Designing an antibody against a Liquorilactobacillus homing endonuclease

The target is a LAGLIDADG homing endonuclease domain-containing protein from Liquorilactobacillus: MGDWILNAKKRNQLLTVLKTLGALNVLKKDNSYDIYIVEKAFLKVMLIINFLGSIGAYFECCPVTNEKGNITVFHIIIHDYSSM

The starting antibody Fv, numbered sequentially along each chain, is: VH: QVQLVQSGAEVKKPGSSVKVSCKASGGSLKSFRLSWVRQAPGQGLEWMGWILARYGVTNYAQKFQGRVIITADESSNTAYMELNSLKSEDTAVYYCAKSDIYYFTGSSYRAVFPFDIWGQGTMVTVSS VL: DIVLTQTPLSLPVSLGDQASISCRSSQSPLHRFRRSRLHWYLQKPGQSPKLLIYKVSNRASGVPDRFSGSGSGTDFTLKISRVEAEDLGVYFCSQQPPGWATTFGAGTKLELK

This is the structural model for those sequences.
């Protein structure tokens, strides 16, 4: 079986669940899907990364800080295995 | 501890369908990933697909795409595997097996899904 | 698609022997997503498979310390330091390639001479 993301049906499953978990704006990039969640919505981040882990996706979650070092956004990167 | 109990053996004719059940006890079906694996007589193990009941997500092996449907019923805590357009080559023991759902624990970055609990197996015989 | 090649397919032993079973993955050793996702199962006659080793070298709960797993890249080994009667059966390796699928090796039958 190929990568989940390369199949239109499996991509729709991924995006549907992400929307339900609060990822309303998923950005498609060359080799990834990117999600930005404001810091105060950290529960959404936890729900999303538990889902991504449960499907075996390769992902990263990186805090984005302002000039004072405070976290403002969490950046979730879901890698596309077929491009890597 | 979770236990998986499967429905009984079935004899089917070519071209028909079979639906095997896998009832979980000792834990919610929504708390783990459930796979179906089959084994033809005297042969090895063949993965068919999995379901994440918590999210309603399925993934099927390419060989079975279009013929297999894996579902879950939360109210009965039971998963089902339906295999359509049966052939004699589909004669096998069908197992359900669970893997833990990934949880963020701080110590594990990459999820792994070994099958730690297996059902007892369901023999499906396809013959004229 | 990943192919897992197990050798030997049949391993006759006497009780008390050391046994060694190999599993080779067809996937490139440089593919960074598959290296730690190799598992071993034992299927005793008339029983369901049971997990022995996960993530190359970690013993599952209740598995005796005479079982050990090792390997890296594409080559993996299961060793039994002293075979007991309860260890007889078919051993399968398994790997989770990219794309959330699972593949099994063909199995190695551990049997008495």
């Amino acid at each position: 079986m190929g990568d989940w993301i390369l199949n239109a049906k499996k991509r729709n499953q991924l995006l549907t669940v992400l929307k339900t978990l609060g990822a309303l704006n998923v950005l498609k990039k060359d080799n990834s899907y990117d999600i930005y969640i404001v810091e105060k919505a950290f529960l959404k981040v936890m729900l999303i990364i538990n889902f991504l882990g449960s499907i075996g996706a390769y992902f990263e979650c990186c805090p984005v800080t302002n000039e004072k070092g405070n976290i403002t956004v969490f950046h979730i990167i879901i890698h596309d295995y077929s491009s890597m | 501890q979770v236990q998986l109990v499967q429905s009984g053996a079935e004899v089917k004719k070519p071209g028909s369908s079979v639906k095997v059940s896998c009832k979980a006890s000792g834990g919610s079906l929504k708390s783990f990933r459930l796979s179906w694996v089959r084994q033809a007589p005297g042969q090895g193990l063949e993965w068919m697909g999995w379901i994440l009941a918590r999210y309603g997500v399925t993934n099927y092996a390419q060989k079975f795409q279009g013929r297999v449907i894996i579902t879950a019923d939360e109210s009965s805590n039971t998963a089902y595997m339906e295999l359509n357009s049966l052939k004699s080559e589909d004669t096998a023991v069908y197992y359900c097996a669970k893997s833990d759902i990934y949880y963020f624990t701080g110590s594990s970055y990459r999820a792994v899904f070994p099958f730690d609990i297996w059902g007892q197996g369901t023999m499906v015989t396809v013959s004229s | 698609d990943i192919v897992l090649t197990q050798t030997p397919l049949s391993l006759p032993v006497s009780l008390g022997d050391q046994a060694s079973i190999s599993c080779r993955s067809s996937q490139s050793p440089l593919h960074r997503f598959r290296r730690s996702r190799l598992h071993w199962y034992l299927q005793k006659p008339g029983q369901s498979p049971k997990l022995l080793i996960y993530k190359v070298s970690n013993r599952a709960s209740g598995v005796p310390d005479r079982f050990s797993g090792s390997g890296s890249g594409t080559d993996f080994t299961l060793k039994i330091s002293r075979v007991e009667a309860e260890d007889l059966g078919v051993y399968f390796c398994s790997q989770q390639p990219p794309g959330w699928a699972t593949t099994f090796g063909a199995g190695t039958k551990l049997e008495l001479k």

All structures and binding outcomes here come from computed models of the complex, not from measurement.

What happens with heavy-chain G56Q and Y102D plus light-chain W100F, when the glycine grazes target Q13, the tyrosine lies against target G53 and the tryptophan rests on target W4 and I55? Predicted binding is about the same, so the start remains the working design. The pose shifts, D102 hydrogen-bonds to target N50, and F100 covers target S54 through G56. Heavy-chain V57 and F113 lose packing, which may offset those gains.

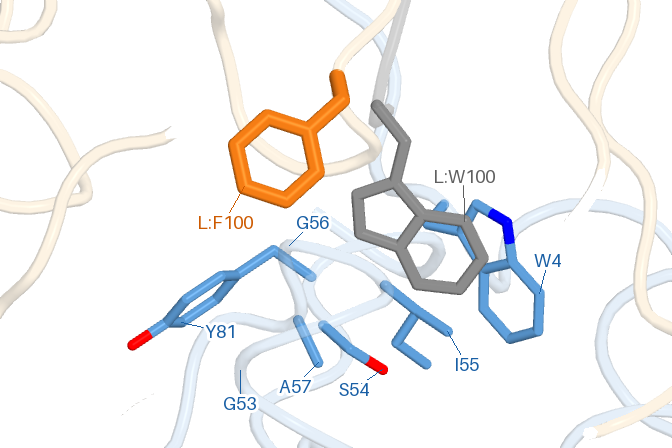
Light-chain W100F near target W4, I55 and G56, with the old side chain gray, the new one orange and target residues blue. Dashes in these pictures mark polar contacts in a single prediction; a bond that most other predictions lack is treated as absent in the text.

Can heavy-chain I101L and S108T matter, when the isoleucine only brushes target S54 and the serine has no stable contact? The variant ranks better and becomes the working design. L101 still only brushes S54, but T108 now meets target F59, and light-chain P97 reaches target D3. Threonine's extra methyl group plausibly suits the aromatic ring.

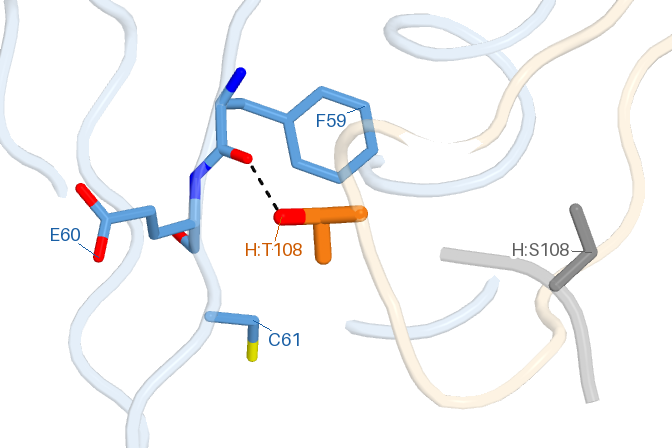
Heavy-chain S108T near target F59, E60 and C61, with the old binder overlaid on the new pose.

What follows from heavy-chain Y102G and T108S, where Y102 now lies on target I49, N50 and G53 and bonds through its backbone to S54, while T108 touches target F59? Predicted binding is weaker, and neither substitution is kept. Both positions lose steady contact, although heavy-chain Y109 picks up F59. Either loss could be responsible.

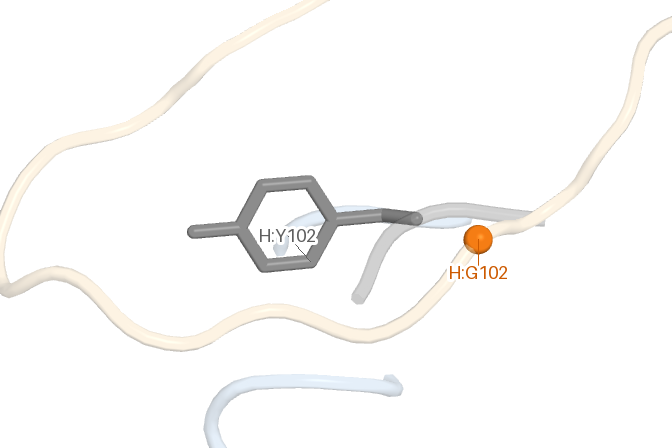
Heavy-chain Y102G, with the old binder overlaid on the new pose and no target residue close enough to draw.

How do heavy-chain W50I, Y55R and L101S fare, given that W50 rests on target I55, Y55 on target V17 and F51, and L101 just reaches target S54? They are predicted to impair binding severely and are dropped. No reliable pose emerges. Removing two aromatics and putting a charge beside nonpolar helix residues is a likely cause.

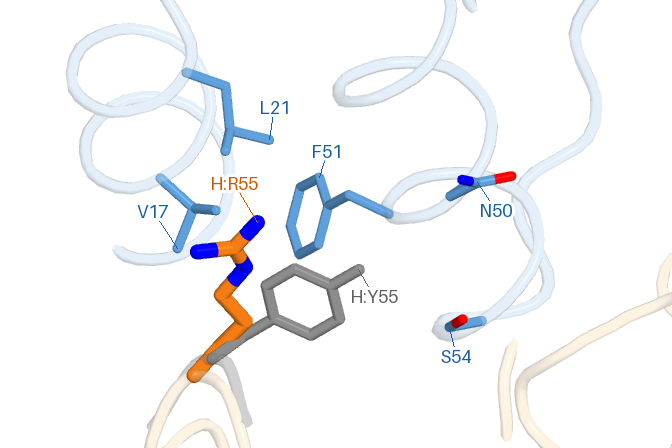
Heavy-chain Y55R near target V17 and F51, overlaid on the earlier design's pose.

What about heavy-chain L52F with light-chain L30I, R34S and W100V, where L52 contacts target S54 and I55, W100 contacts target W4, K10 and I55, and the other two have no steady partner? This variant ranks far worse and is discarded. Its placement is uncertain, but phenylalanine may crowd position 52, and valine may be too short to replace tryptophan.

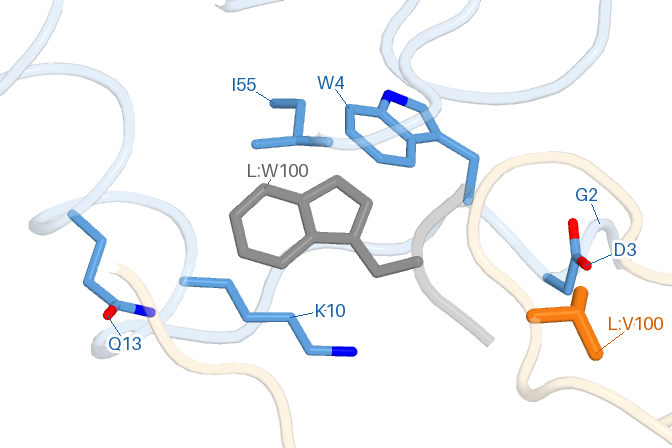
Light-chain W100V near target W4, K10 and I55, overlaid on the earlier design's pose.

And if heavy-chain L52F comes with heavy-chain T108Y and light-chain H31D, altering the leucine on target S54 and I55, the threonine on target F59 and a histidine without stable contact? Predicted binding is much weaker, and the working design stands. Again the model finds no dependable pose. Suspicion falls on the shared L52F, though it is never tested alone.

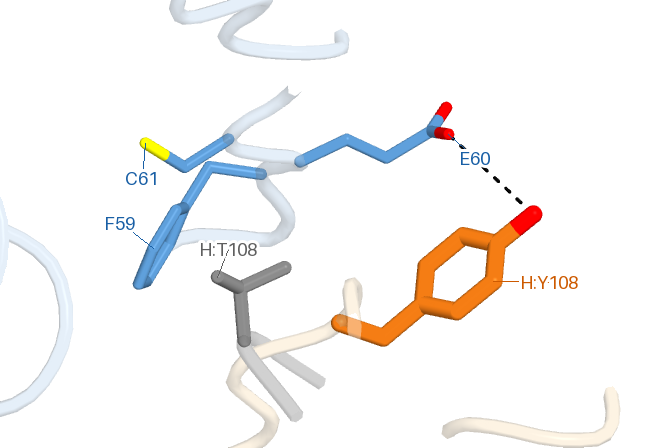
Heavy-chain T108Y near target F59, E60 and C61.

What do heavy-chain T58D, S107I and F113N do, when T58 bonds through its backbone to target Q13, S107 lacks a partner and F113 leans on target S54? Together they are predicted to improve binding, and all enter the working design. In a shifted pose, D58 forms a salt bridge with target K9 and a hydrogen bond to Q13, while N113 bonds to the backbone of target G53. I107 has no steady contact. Heavy-chain R33 and light-chain R37 gain bonds to the backbone of target I55 and G56, respectively. Better pairing of charged and polar groups probably contributes.

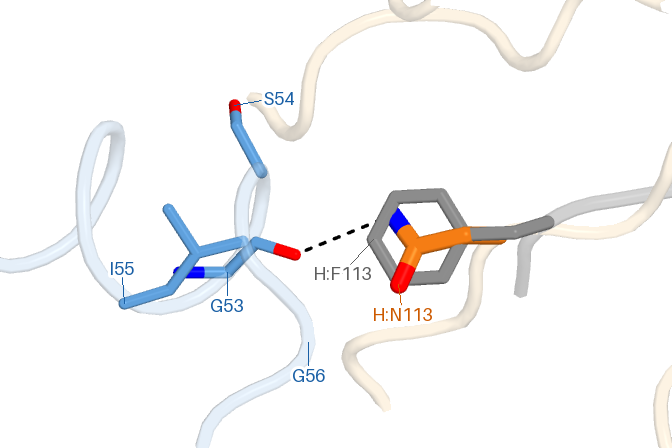
Heavy-chain F113N near target G53, S54, I55 and G56.

Where do heavy-chain Y55L and D58N with light-chain S28R and P97R lead, given Y55 on target V17 and F51, D58 paired with target K9 and Q13, S28 free, and P97 grazing target Y58? The variant ranks far worse and is set aside. No trustworthy pose is found. Asparagine cannot form the salt bridge, and leucine may cover the helices less well than a ring.

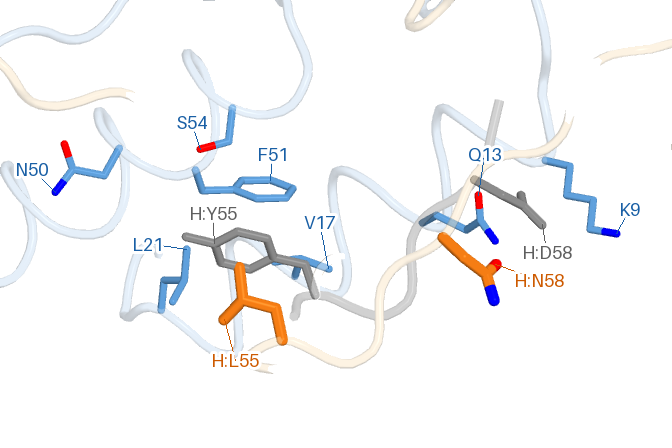
Heavy-chain Y55L and D58N near target K9, Q13, V17 and F51.

How do heavy-chain Y102F, F104L and Y109I compare, when Y102 spans target I49, N50 and G53, F104 sits on target I49, and Y109 skims target F59? Predicted binding is weaker, so none is retained. F102 loses its packing on I49 and N50, while L104 holds I49 and I109 settles on F59. Backbone bonds from positions 102 and 104 survive. With packing both lost and gained, the contacts do not clearly explain the decline.

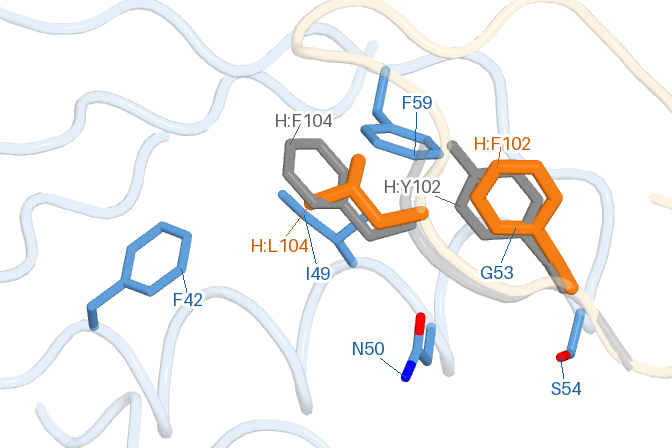
Heavy-chain Y102F and F104L near target I49, N50, G53 and S54.

What of heavy-chain Y55N, D58E and N59I with light-chain P98I, whose original residues respectively cover target V17 and F51, engage K9 and Q13, brush K10 and rest on Y58? The variant is predicted to impair binding greatly and is not kept. Its pose is unreliable. Glutamate preserves the charge, so losing the Y55 ring is a stronger suspect, although the other substitutions may contribute.

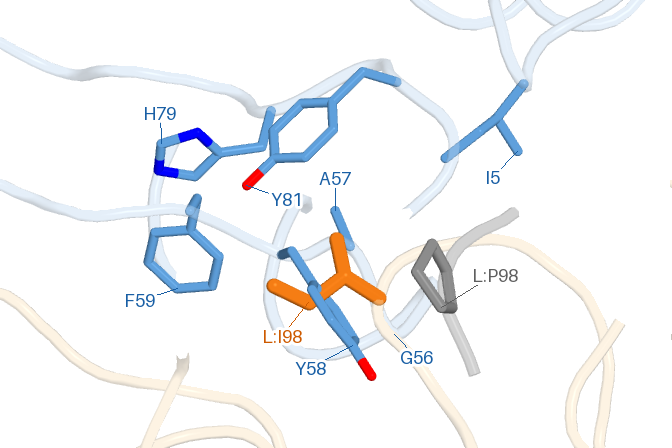
Light-chain P98I near target A57, Y58 and Y81, overlaid on the earlier design's pose.

What happens with heavy-chain Y102G and A111G plus light-chain H31Y and P97G, where Y102 covers target I49, N50 and G53, A111 touches target G53, H31 is unengaged and P97 skims target Y58? Predicted binding is stronger, and this becomes the working design. G102 keeps the backbone bond to target S54, G111 and G97 make only faint contact, and Y31 has no steady partner. Heavy-chain L101 now packs against S54, while light-chain L30 and F33 gain target Y58 and E60, respectively. The glycines may let neighboring residues settle closer. Y102G also appeared in a variant that ranked worse, so its effect may depend on its surroundings.

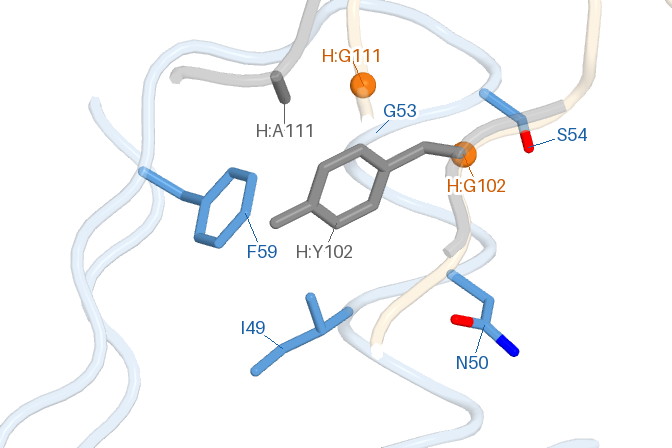
Heavy-chain Y102G and A111G near target I49, N50, G53 and S54.

How do heavy-chain R33W and Y55L with light-chain R37Y fare, when the arginines bond to the target backbone from S54 to A57 and Y55 covers target V17 and F51? They rank far worse and are left behind. The complex cannot be modelled with confidence. Aromatic rings probably cannot reproduce arginine's hydrogen bonds, and the Y55 ring is missing once more.

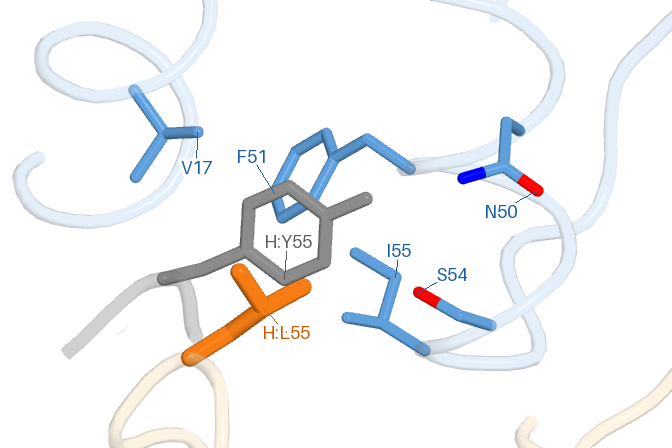
Heavy-chain Y55L near target V17, F51 and S54.

What comes of heavy-chain L34I and G102Y with light-chain P98Y and W100G, given L34 without contact, G102 bonded to target S54, P98 on target W4 and Y58, and W100 among target L6, K10, L14 and I55? Predicted binding is far weaker, and the working design stays. Both new tyrosines make broad contact, but G100 scarcely reaches the target. The pose shifts and heavy-chain D58 loses target K9 and Q13. The added packing apparently cannot replace these anchors.

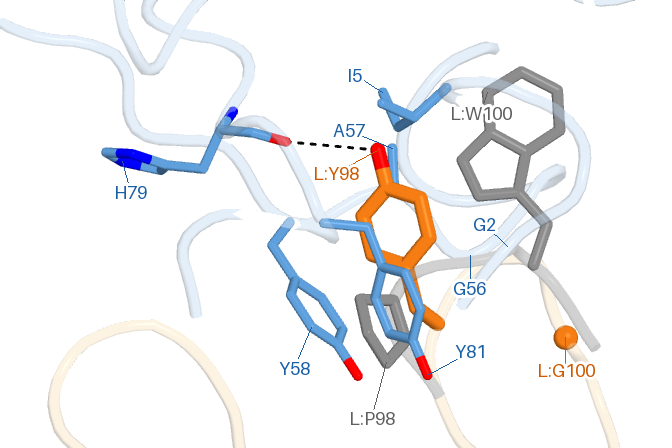
Light-chain P98Y and W100G near target G56, A57, Y58 and H79.

Do heavy-chain A53S, G56T and F104W change anything, with A53 unengaged, G56 grazing target Q13, and F104 against target F42, M46 and I49? The variant ranks about the same and is not adopted. W104 adds target V45 and keeps the backbone bond to target N50, while the other positions behave as before. This helical patch seems to accept a larger ring without rewarding it.

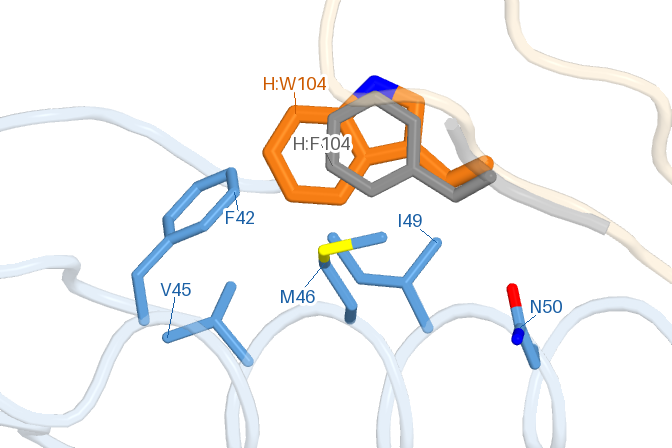
Heavy-chain F104W near target F42, V45, M46, I49 and N50.

What about heavy-chain N59D with light-chain R32Y, R37I and G97Y, where N59 brushes target K10, R32 pairs with target E60, R37 bonds to the backbone of target G56 and A57, and G97 skims target G56 and Y58? These are predicted to impair binding sharply and are dropped. D59 gains a salt bridge to K10 and Y32 reaches A57 and Y58, but I37 and Y97 have no steady contact. The pose moves, and heavy-chain R33 and G102 each lose a bond to the target. Losing the arginines' interactions likely outweighs the gains.

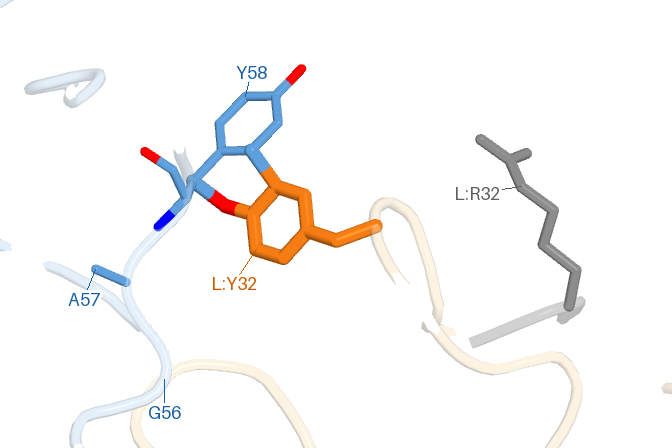
Light-chain R32Y near target G56, A57 and Y58, with the old binder overlaid on the new pose.

How do heavy-chain L52I, G102S and F104G with light-chain L30W compare, given L52 on target S54 and I55, G102 bonded to S54, F104 on target F42, M46 and I49, and L30 on target Y58 and Y81? Predicted binding is essentially unchanged, as is the working design. I52 keeps leucine's contacts, S102 adds target N50 and G53, and W30 trades Y81 for target H79. G104 retains the backbone bond to N50, while heavy-chain I107 takes over F42 and I49, perhaps compensating for the missing ring.

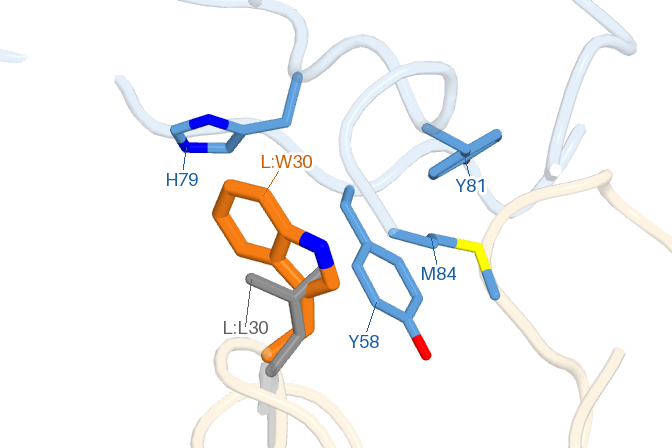
Light-chain L30W near target Y58, H79, Y81 and M84.

The best design therefore carries heavy-chain T58D, I101L, Y102G, S107I, S108T, A111G and F113N, with light-chain H31Y and P97G. It ranks far better than the start and has a confidently predicted interface: VH: QVQLVQSGAEVKKPGSSVKVSCKASGGSLKSFRLSWVRQAPGQGLEWMGWILARYGVDNYAQKFQGRVIITADESSNTAYMELNSLKSEDTAVYYCAKSDLGYFTGITYRGVNPFDIWGQGTMVTVSS VL: DIVLTQTPLSLPVSLGDQASISCRSSQSPLYRFRRSRLHWYLQKPGQSPKLLIYKVSNRASGVPDRFSGSGSGTDFTLKISRVEAEDLGVYFCSQQGPGWATTFGAGTKLELK

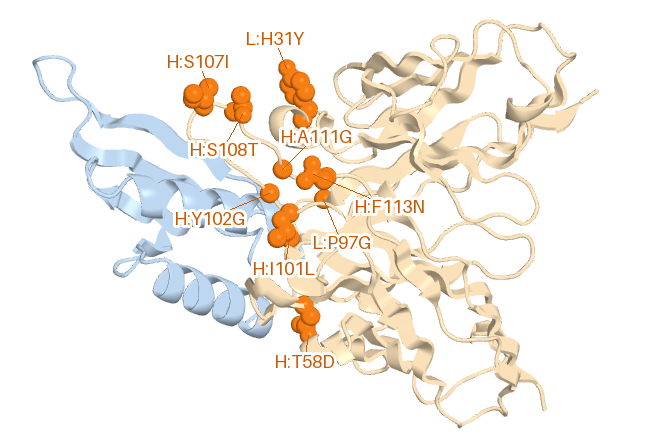
The final complex, with the target pale blue, the binder pale orange and side chains that differ from the start as orange spheres.

The predictions favor a binder that surrounds target I55 with nonpolar side chains and hydrogen-bonds to the backbone around it. Heavy-chain W50 and a leucine or isoleucine at 52 supply packing, along with a large aromatic at light-chain 100. Heavy-chain R33 and light-chain R37 supply the backbone bonds. Nearby, the models favor heavy-chain Y55 over target V17 and F51, heavy-chain D58 facing target K9 and Q13, and light-chain R32 facing target E60, with light-chain L30, F33 and P98 around target Y58.

Heavy-chain 102 and 104 tolerate varied side chains in suitable combinations, with their backbones bonding to target S54 and N50. The predictions discourage replacing heavy-chain Y55 or those arginines, putting phenylalanine at heavy-chain 52, and placing a small residue at light-chain 100. Because every variant combines substitutions, these preferences remain inferences about individual positions.